The binder covers a surface of loops and short strands on a carboxypeptidase-like regulatory domain-containing protein from Flavobacterium sp., where exposed hydrophobic side chains and glycines lie among acidic residues. All structures and binding effects here are computed, and would need experiments to confirm them.

Target sequence: MRNFIFSFLALILIPAYMSGQDIKGKVSDKNGVGIPGAIISAAASRTSTDADFDGNFTIKAKAGETLKITMVGFDALSTKATAGVMSIKLQESKDSELKEVTVIGYGTRKKIDNT

Starting minibinder, 68 residues: SDPEERAERFVKERIKKIRALVASGKKKNRERAREQAEHLISFFRREGGPAARELVRELEEVLREIDQ

Modelled complex:
């Protein structure tokens, strides 16, 4: 009778490791070129990593949680982690306009009121 | 050219974006530029190729410019 209770134990190795598995993927630009050093963050799991020289990453996160992917010059992307190899594409930001707009649009044209 | 060499050229374009953030003169952009540069330095030191050392030196120069 007492030994029947112990047979239940082996089935509850509910692995805390299921909550922190390796999520793998590649971060690329619109041309499919890997983005080295792209930052991948999993806020719910409180983990972060970066993509390697080919744009590949591995992060400890749960499938279904939100990953945030960032890189300077690209728009931040949020997507859900999947257990397979993810393919993530970032879009380039339009921040380069700062220089051209400033060159034409500025002008201290206040030469009228020379006192 | 091989994937590593292409990736290094790509990151050099990112360094230009970091420098543009610094050049904008906005405090928030300088803070973002510092974070990005420090992140990329840490990244390249772990990845450890000879060409990565050149990129680290460029990023360290950016950090010095931010601190000046």
């Amino acid at each position: 009778m007492r030994n029947f209770i112990f047979s239940f134990l082996a089935l509850i190795l509910i692995p805390a490791y299921m909550s922190g598995q390796d999520i793998k993927g590649k971060v690329s630009d619109k041309n499919g070129v890997g983005i080295p050093g792209a930052i991948i963050s999993a806020a719910a799991s409180r983990t972060s990593t970066d993509a390697d020289f080919d744009g590949n990453f591995t992060i400890k996160a749960k499938a279904g949680e939100t990953l945030k992917i960032t890189m300077v010059g690209f728009d931040a992307l949020s997507t859900k982690a999947t257990a397979g190899v993810m393919s993530i594409k970032l879009q380039e930001s339009k921040d380069s306009e700062l220089k051209e707009v400033t060159v034409i649009g500025y002008g201290t044209r206040k030469k009228i009121d020379n006192t | 050219s091989d994937p590593e060499e292409r990736a290094e050229r790509f990151v050099k374009e990112r360094i230009k974006k970091i420098r543009a953030l610094v050049a904008s003169g906005k405090k928030k952009n300088r803070e973002r530029a510092r974070e990005q540069a420090e992140h990329l330095i840490s990244f390249f030191r772990r990845e450890g190729g000879p060409a990565a050392r050149e990129l680290v030196r460029e990023l360290e120069e950016v950090l010095r410019e931010i601190d000046q």

On the binder's first helix, E4 and A7 meet target F53, F10 lies against target I35, P36 and F74, and R14 hydrogen-bonds to the backbone of target V72. On the second, Q36 and H39 hydrogen-bond to the target backbone at V72 and G37 respectively, F43 rests around target P36 and F53, and R46 pairs with target D50. Each variant mutates the template, meaning the best binder so far, and is compared with it.

## Variant 1

For A7F, V11A, Q36M and H39N together, the predicted outcome is a large loss of affinity. The binder can no longer be placed reliably. Phenylalanine may be too big where A7 meets target P36 and F53, and the hydrogen bonds from Q36 and H39 are also at stake, but no single mutation can be blamed.

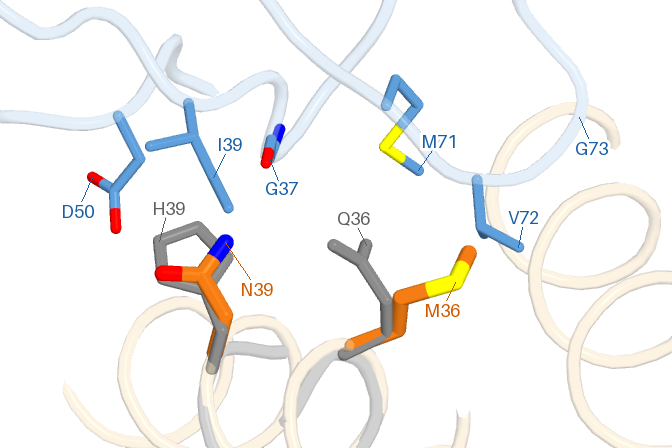
H39N and Q36M on the earlier pose near target G37, I39 and V72, with old side chains gray, new ones orange and target residues blue. In every panel, a dashed line is a polar contact in that particular model; a bond that most other predictions lack is treated as absent in the text.

## Variant 2

Predicted binding after L21M and A52L is about the same. Methionine only grazes target V72, as leucine does. L52, on the binder's third helix, reaches target F53, while A7 loses target P36. The starting design remains the template.

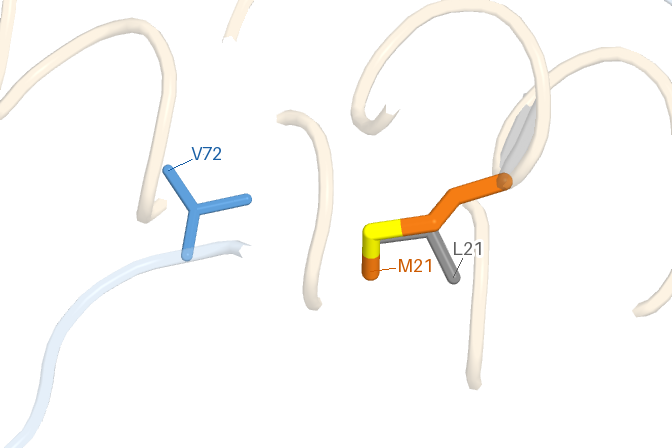
L21M beside target V72, with the old binder laid onto the new pose.

## Variant 3

If Q36F and A52S are applied, binding is expected to go up. Position 36 trades its hydrogen bond for ring contacts with target M71 and V72, while residue 52 has no lasting contact before or after. Burying more hydrophobic surface is a plausible explanation, though neither mutation is tested alone. Both enter the template.

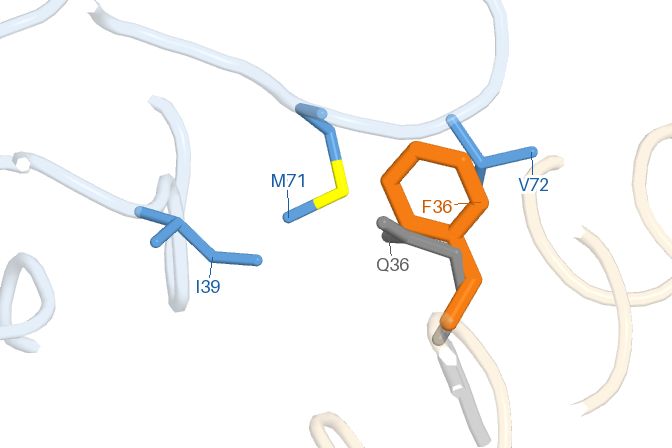
Q36F with target I39, M71 and V72.

## Variant 4

The F36T variant shows reduced binding in the prediction. Threonine still touches target V72 but loses target M71, suggesting that it is too short to cover the patch as the ring does. The template keeps F36.

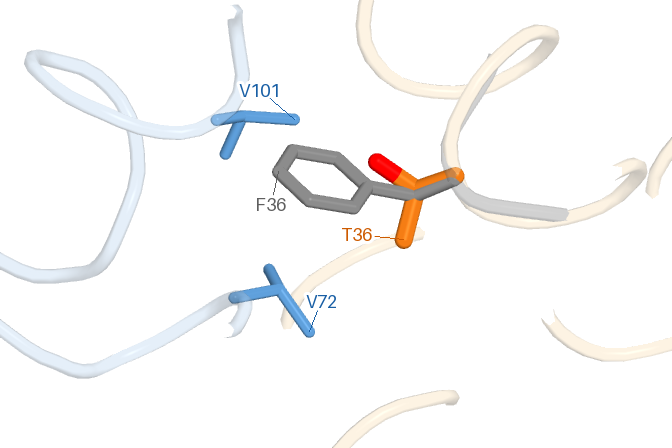
F36T with target V72 and V101, the old binder overlaid on the new pose.

## Variant 5

In this binder, R6L, A7T, K17G and F43V are predicted to reduce binding sharply. No dependable pose emerges. The mutations remove R6's salt bridge to target D54, K17's contact with target G73, and the ring spanning target P36, G37, D50, D52 and F53. Glycine may also loosen the first helix, so several causes are possible.

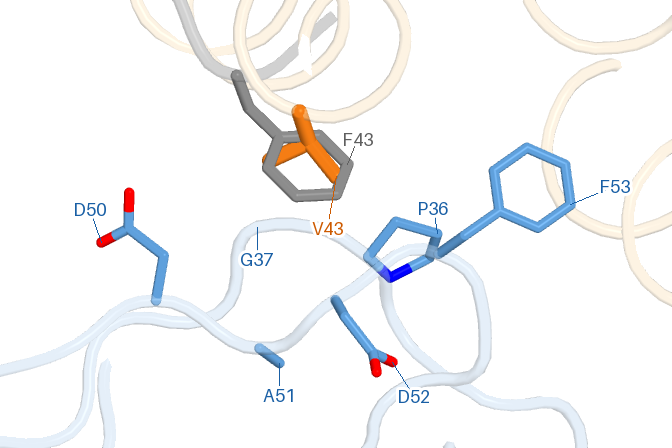
F43V with target P36, G37 and D50 through F53.

## Variant 6

After F36T and F43N, the binder is expected to lose much of the template's affinity. Again its placement is uncertain. Since F36T alone costs less, the extra damage probably comes from putting a small polar amide where F43 covers target P36 and F53.

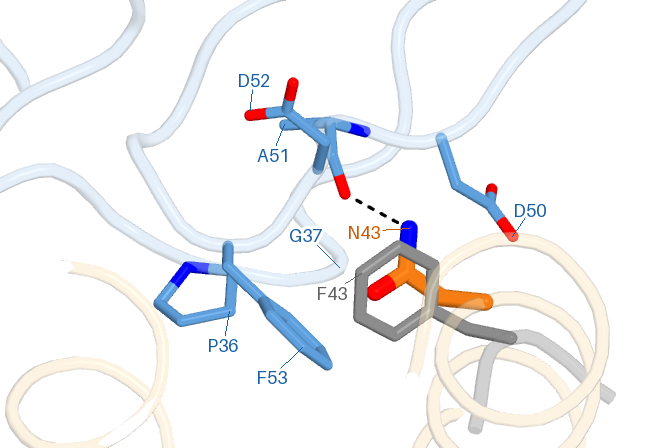
F43N with target P36, G37 and D50 through F53.

## Variant 7

For E13R, A23F, F36Q and E47K, the predicted outcome is a gain of affinity. The pose shifts: R14 leaves target M71 and V72 and joins K17 in salt bridges to target E92, while H39 picks up target M71. The restored Q36 lies against target V72 and G73, R13 brushes target N31, K47 keeps the contact with target F53, and F23 makes no lasting contact.

Replacing two glutamates with basic residues may suit this acidic surface, although the effects cannot be separated. All four mutations are carried forward, so a ring at position 36 is evidently dispensable in this setting.

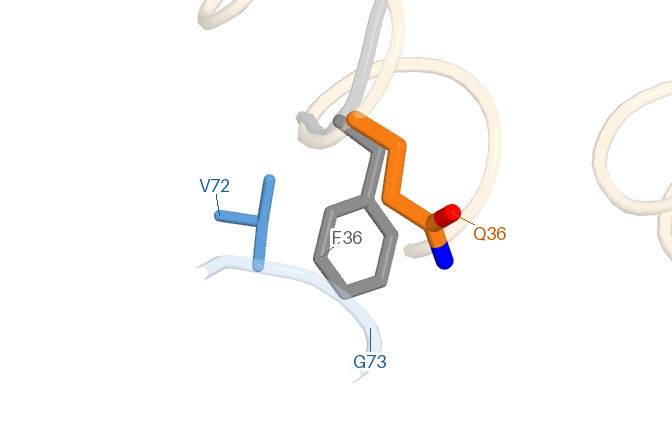
F36Q with target V72 and G73, the old binder overlaid on the new pose.

## Variant 8

Modelled binding after F10Y, R13A, L21V and Q36K is much weaker. The binder sits quite differently, with V21 and K36 now at target P36 and F53. Y10 merely skims target I39, away from F10's hydrophobic site, and H39 loses its hydrogen bond to target G37. Which mutation drives the rearrangement is unclear.

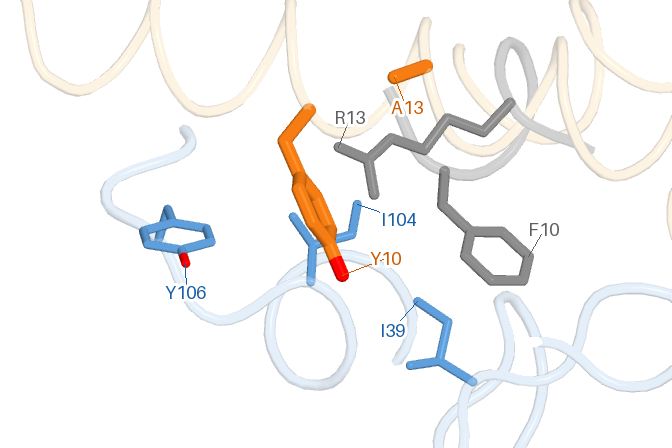
F10Y and R13A with target I39, I104 and Y106, the old binder overlaid on the new pose.

## Variant 9

If F10A is applied, predicted binding goes down steeply. In the template, F10 nestles against target I35, P36 and F74; with only a methyl group there, no convincing complex forms. This single mutation suggests that the ring is a hydrophobic anchor.

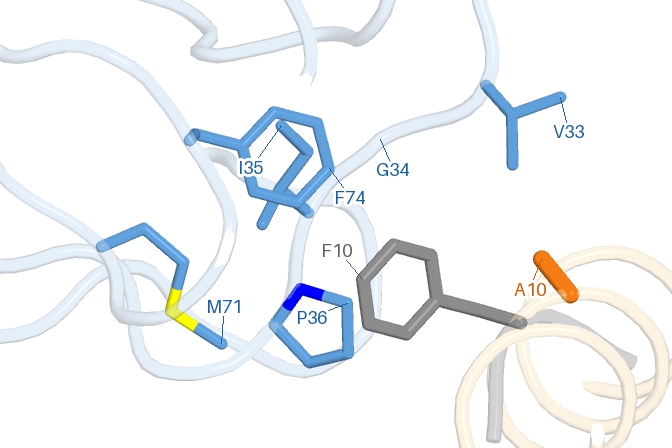
F10A on the earlier pose, near target I35, P36, M71 and F74.

## Variant 10

The R14Y variant shows greatly reduced predicted binding. Arginine both leans on target F74 and pairs with target E92, whereas tyrosine lacks the charge and hardly reaches that ring. The pose shifts, taking H39 off target M71 and V72 and F44 off target P36. Q36 regains its hydrogen bond and A7 its contact with target P36, apparently without making up the loss.

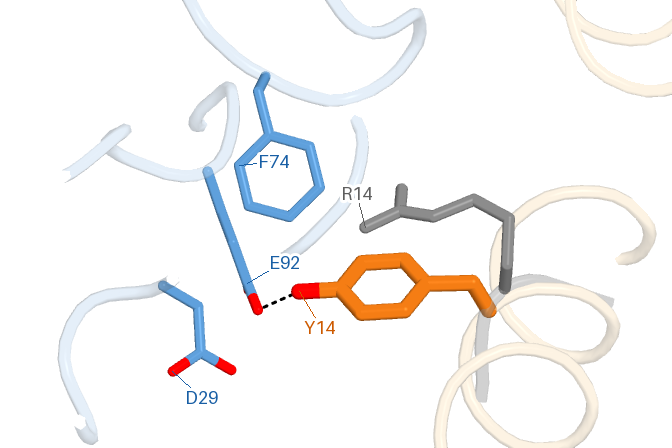
R14Y with target D29, F74 and E92, the old binder overlaid on the new pose.

## Variant 11

In this binder, R6N boosts computed binding by a large margin. Arginine's salt bridge to target D54 gives way to hydrogen bonds with the backbone of target G34 and F53, and asparagine fits against target G34 and D54. A short amide held by main-chain groups is probably worth more here than a flexible ion pair competing with water. N6 joins the template.

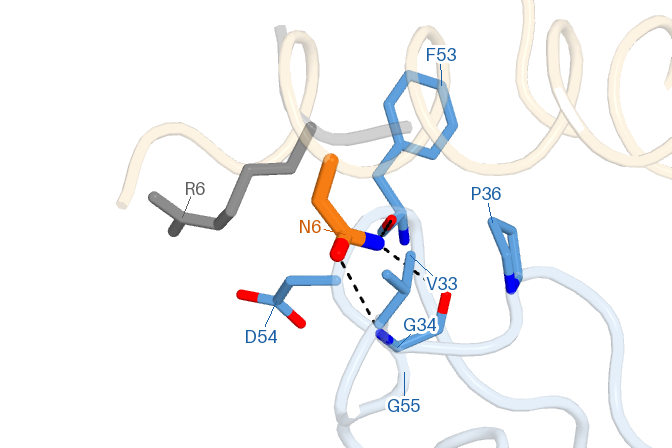
R6N with target G34, F53, D54 and their neighbours.

## Variant 12

After R9Q and K26R, predicted affinity is roughly level with the template's. Q9 makes fuller contact with target V33, and binder loop residue 26 still has no steady partner. Elsewhere R32 gains target L98, while K17 and F43 lose packing against target E92 and A51 respectively. Neither mutation is kept.

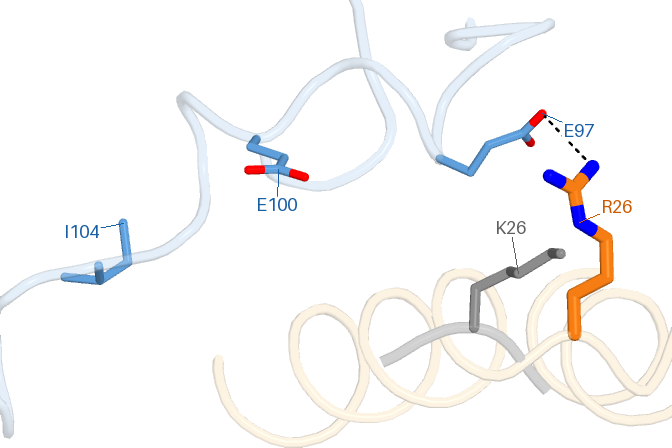
K26R with target E97, E100 and I104.

## Variant 13

For F10D, the prediction is a large loss of affinity. In the current template the ring is surrounded by target V33, I35, P36, M71 and F74, and with aspartate the binder finds no reliable position. A carboxylate would be costly to bury there, though the alanine result suggests that losing the ring is damaging enough.

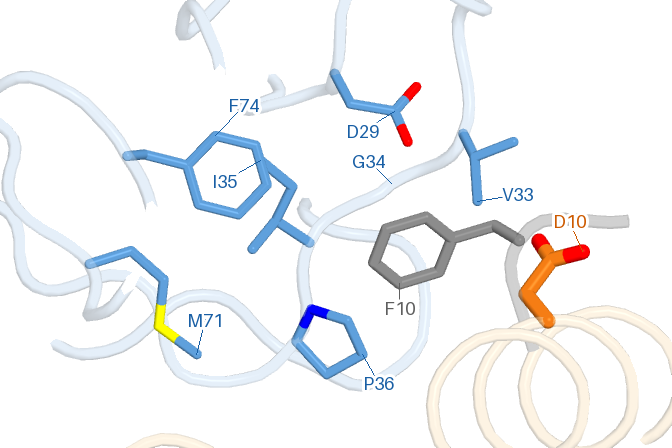
F10D with target V33, I35, P36, M71 and F74.

## Variant 14

Binding after F43S is predicted to be much weaker. F43 stretches across target P36, G37 and D50 through F53, but serine keeps only a glancing contact with target G37. N6 also stops packing against target D54. Serine seems far too small to cover this broad patch.

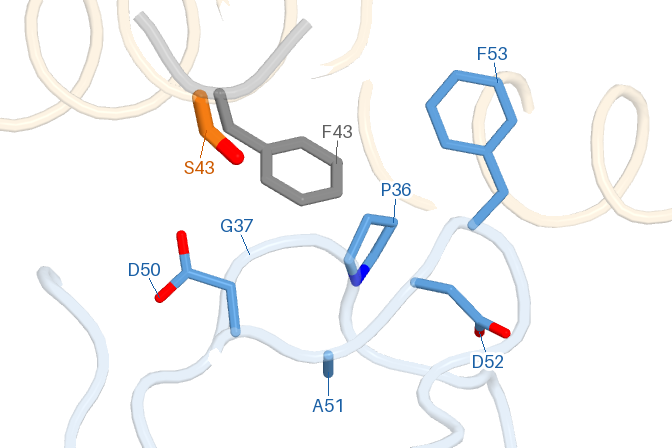
F43S with target P36, G37 and D50 through F53.

## Variant 15

If P3Y, R13S, N29W and S52Y are applied, binding is expected to fall a long way. The pose shifts, position 3 loses target D54, and positions 13 and 29 lose their faint contacts with target N31 and D95. Y52 does settle against target F53. These modest contact changes do not readily explain so large a drop.

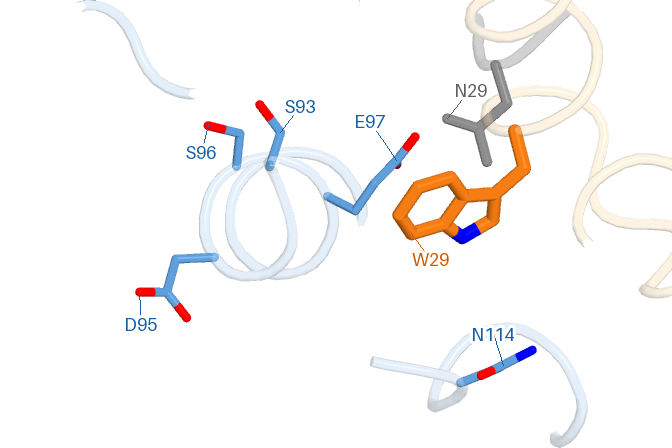
N29W with target S93, D95, S96, E97 and N114.

## Variant 16

The F43M variant shows greatly reduced binding in the model. Methionine retains target P36 and G37 but gives up the target stretch from D50 to F53, and E4 loses target F53 too. New salt bridges, from R13 to target D29 and K26 to target E97, do not compensate. Hydrophobicity alone seems insufficient, and the site probably needs the breadth of a flat ring.

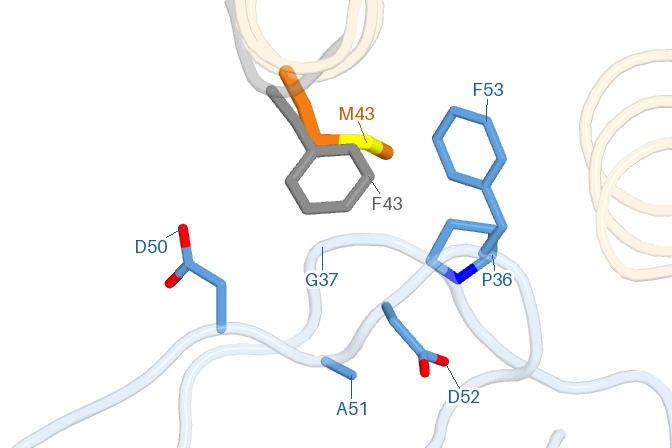
F43M with target P36, G37 and D50 through F53.

## Variant 17

In this binder, A7D and F10V reduce predicted binding severely. No trustworthy pose remains. Valine is probably too short to fill F10's site, and aspartate puts a charge where A7 meets target F53, near acidic target D54. Either or both could be responsible.

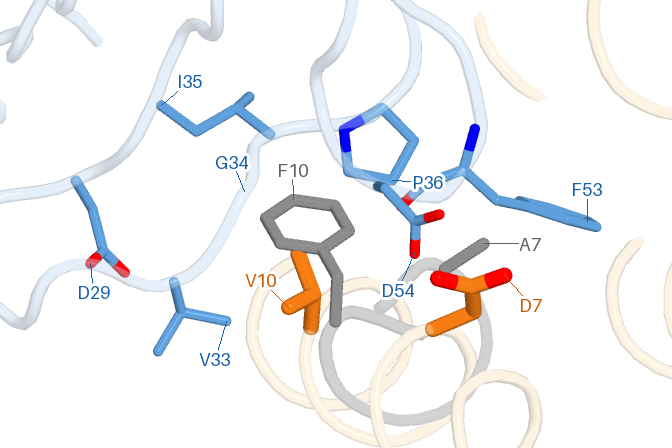
F10V and A7D with target V33, I35, P36, F53 and D54.

## Variant 18

After N29S, the binder is expected to have about the template's affinity. A marginal contact with target D95 disappears, while R13 settles against target N31. Position 29 appears peripheral, and the template keeps its asparagine.

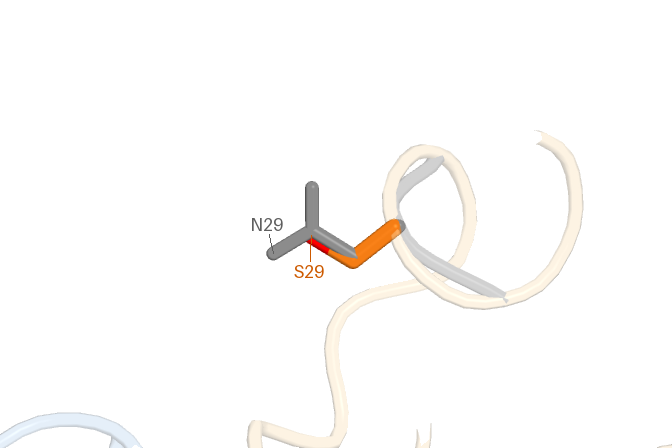
N29S with the old binder overlaid on the new pose and no target residue close enough to draw.

## What the target wants

The best design is variant 11, predicted to bind far better than the start. It carries R6N, E13R, A23F, E47K and A52S, of which only R6N is introduced on its own.

Final sequence: SDPEENAERFVKRRIKKIRALVFSGKKKNRERAREQAEHLISFFRRKGGPASRELVRELEEVLREIDQ

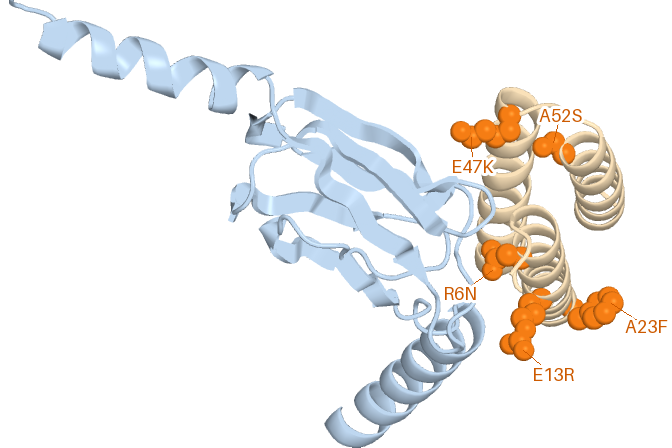
The final complex, with the target pale blue, the binder pale orange and side chains that differ from the start as orange spheres.

The predictions favor two phenylalanine anchors on the binder: F10 among target V33, I35, P36, M71 and F74, and F43 across target P36, G37 and D50 through F53. Around them, they favor asparagine at position 6 to hydrogen-bond with the target backbone, and arginine at 14 to reach target F74 and E92. The modelled interface also includes K17 paired with target E92, R46 with target D50, and H39 bonded to target G37, although no variant isolates their contributions.

Position 36 accommodates glutamine or phenylalanine, depending on context, with threonine less favorable than the ring. A small residue at 7 and a more positive overall charge look useful, but that evidence comes from combined mutations. Above all, the predictions argue against replacing either anchor with a smaller, polar or flexible side chain, or exchanging R14 for tyrosine.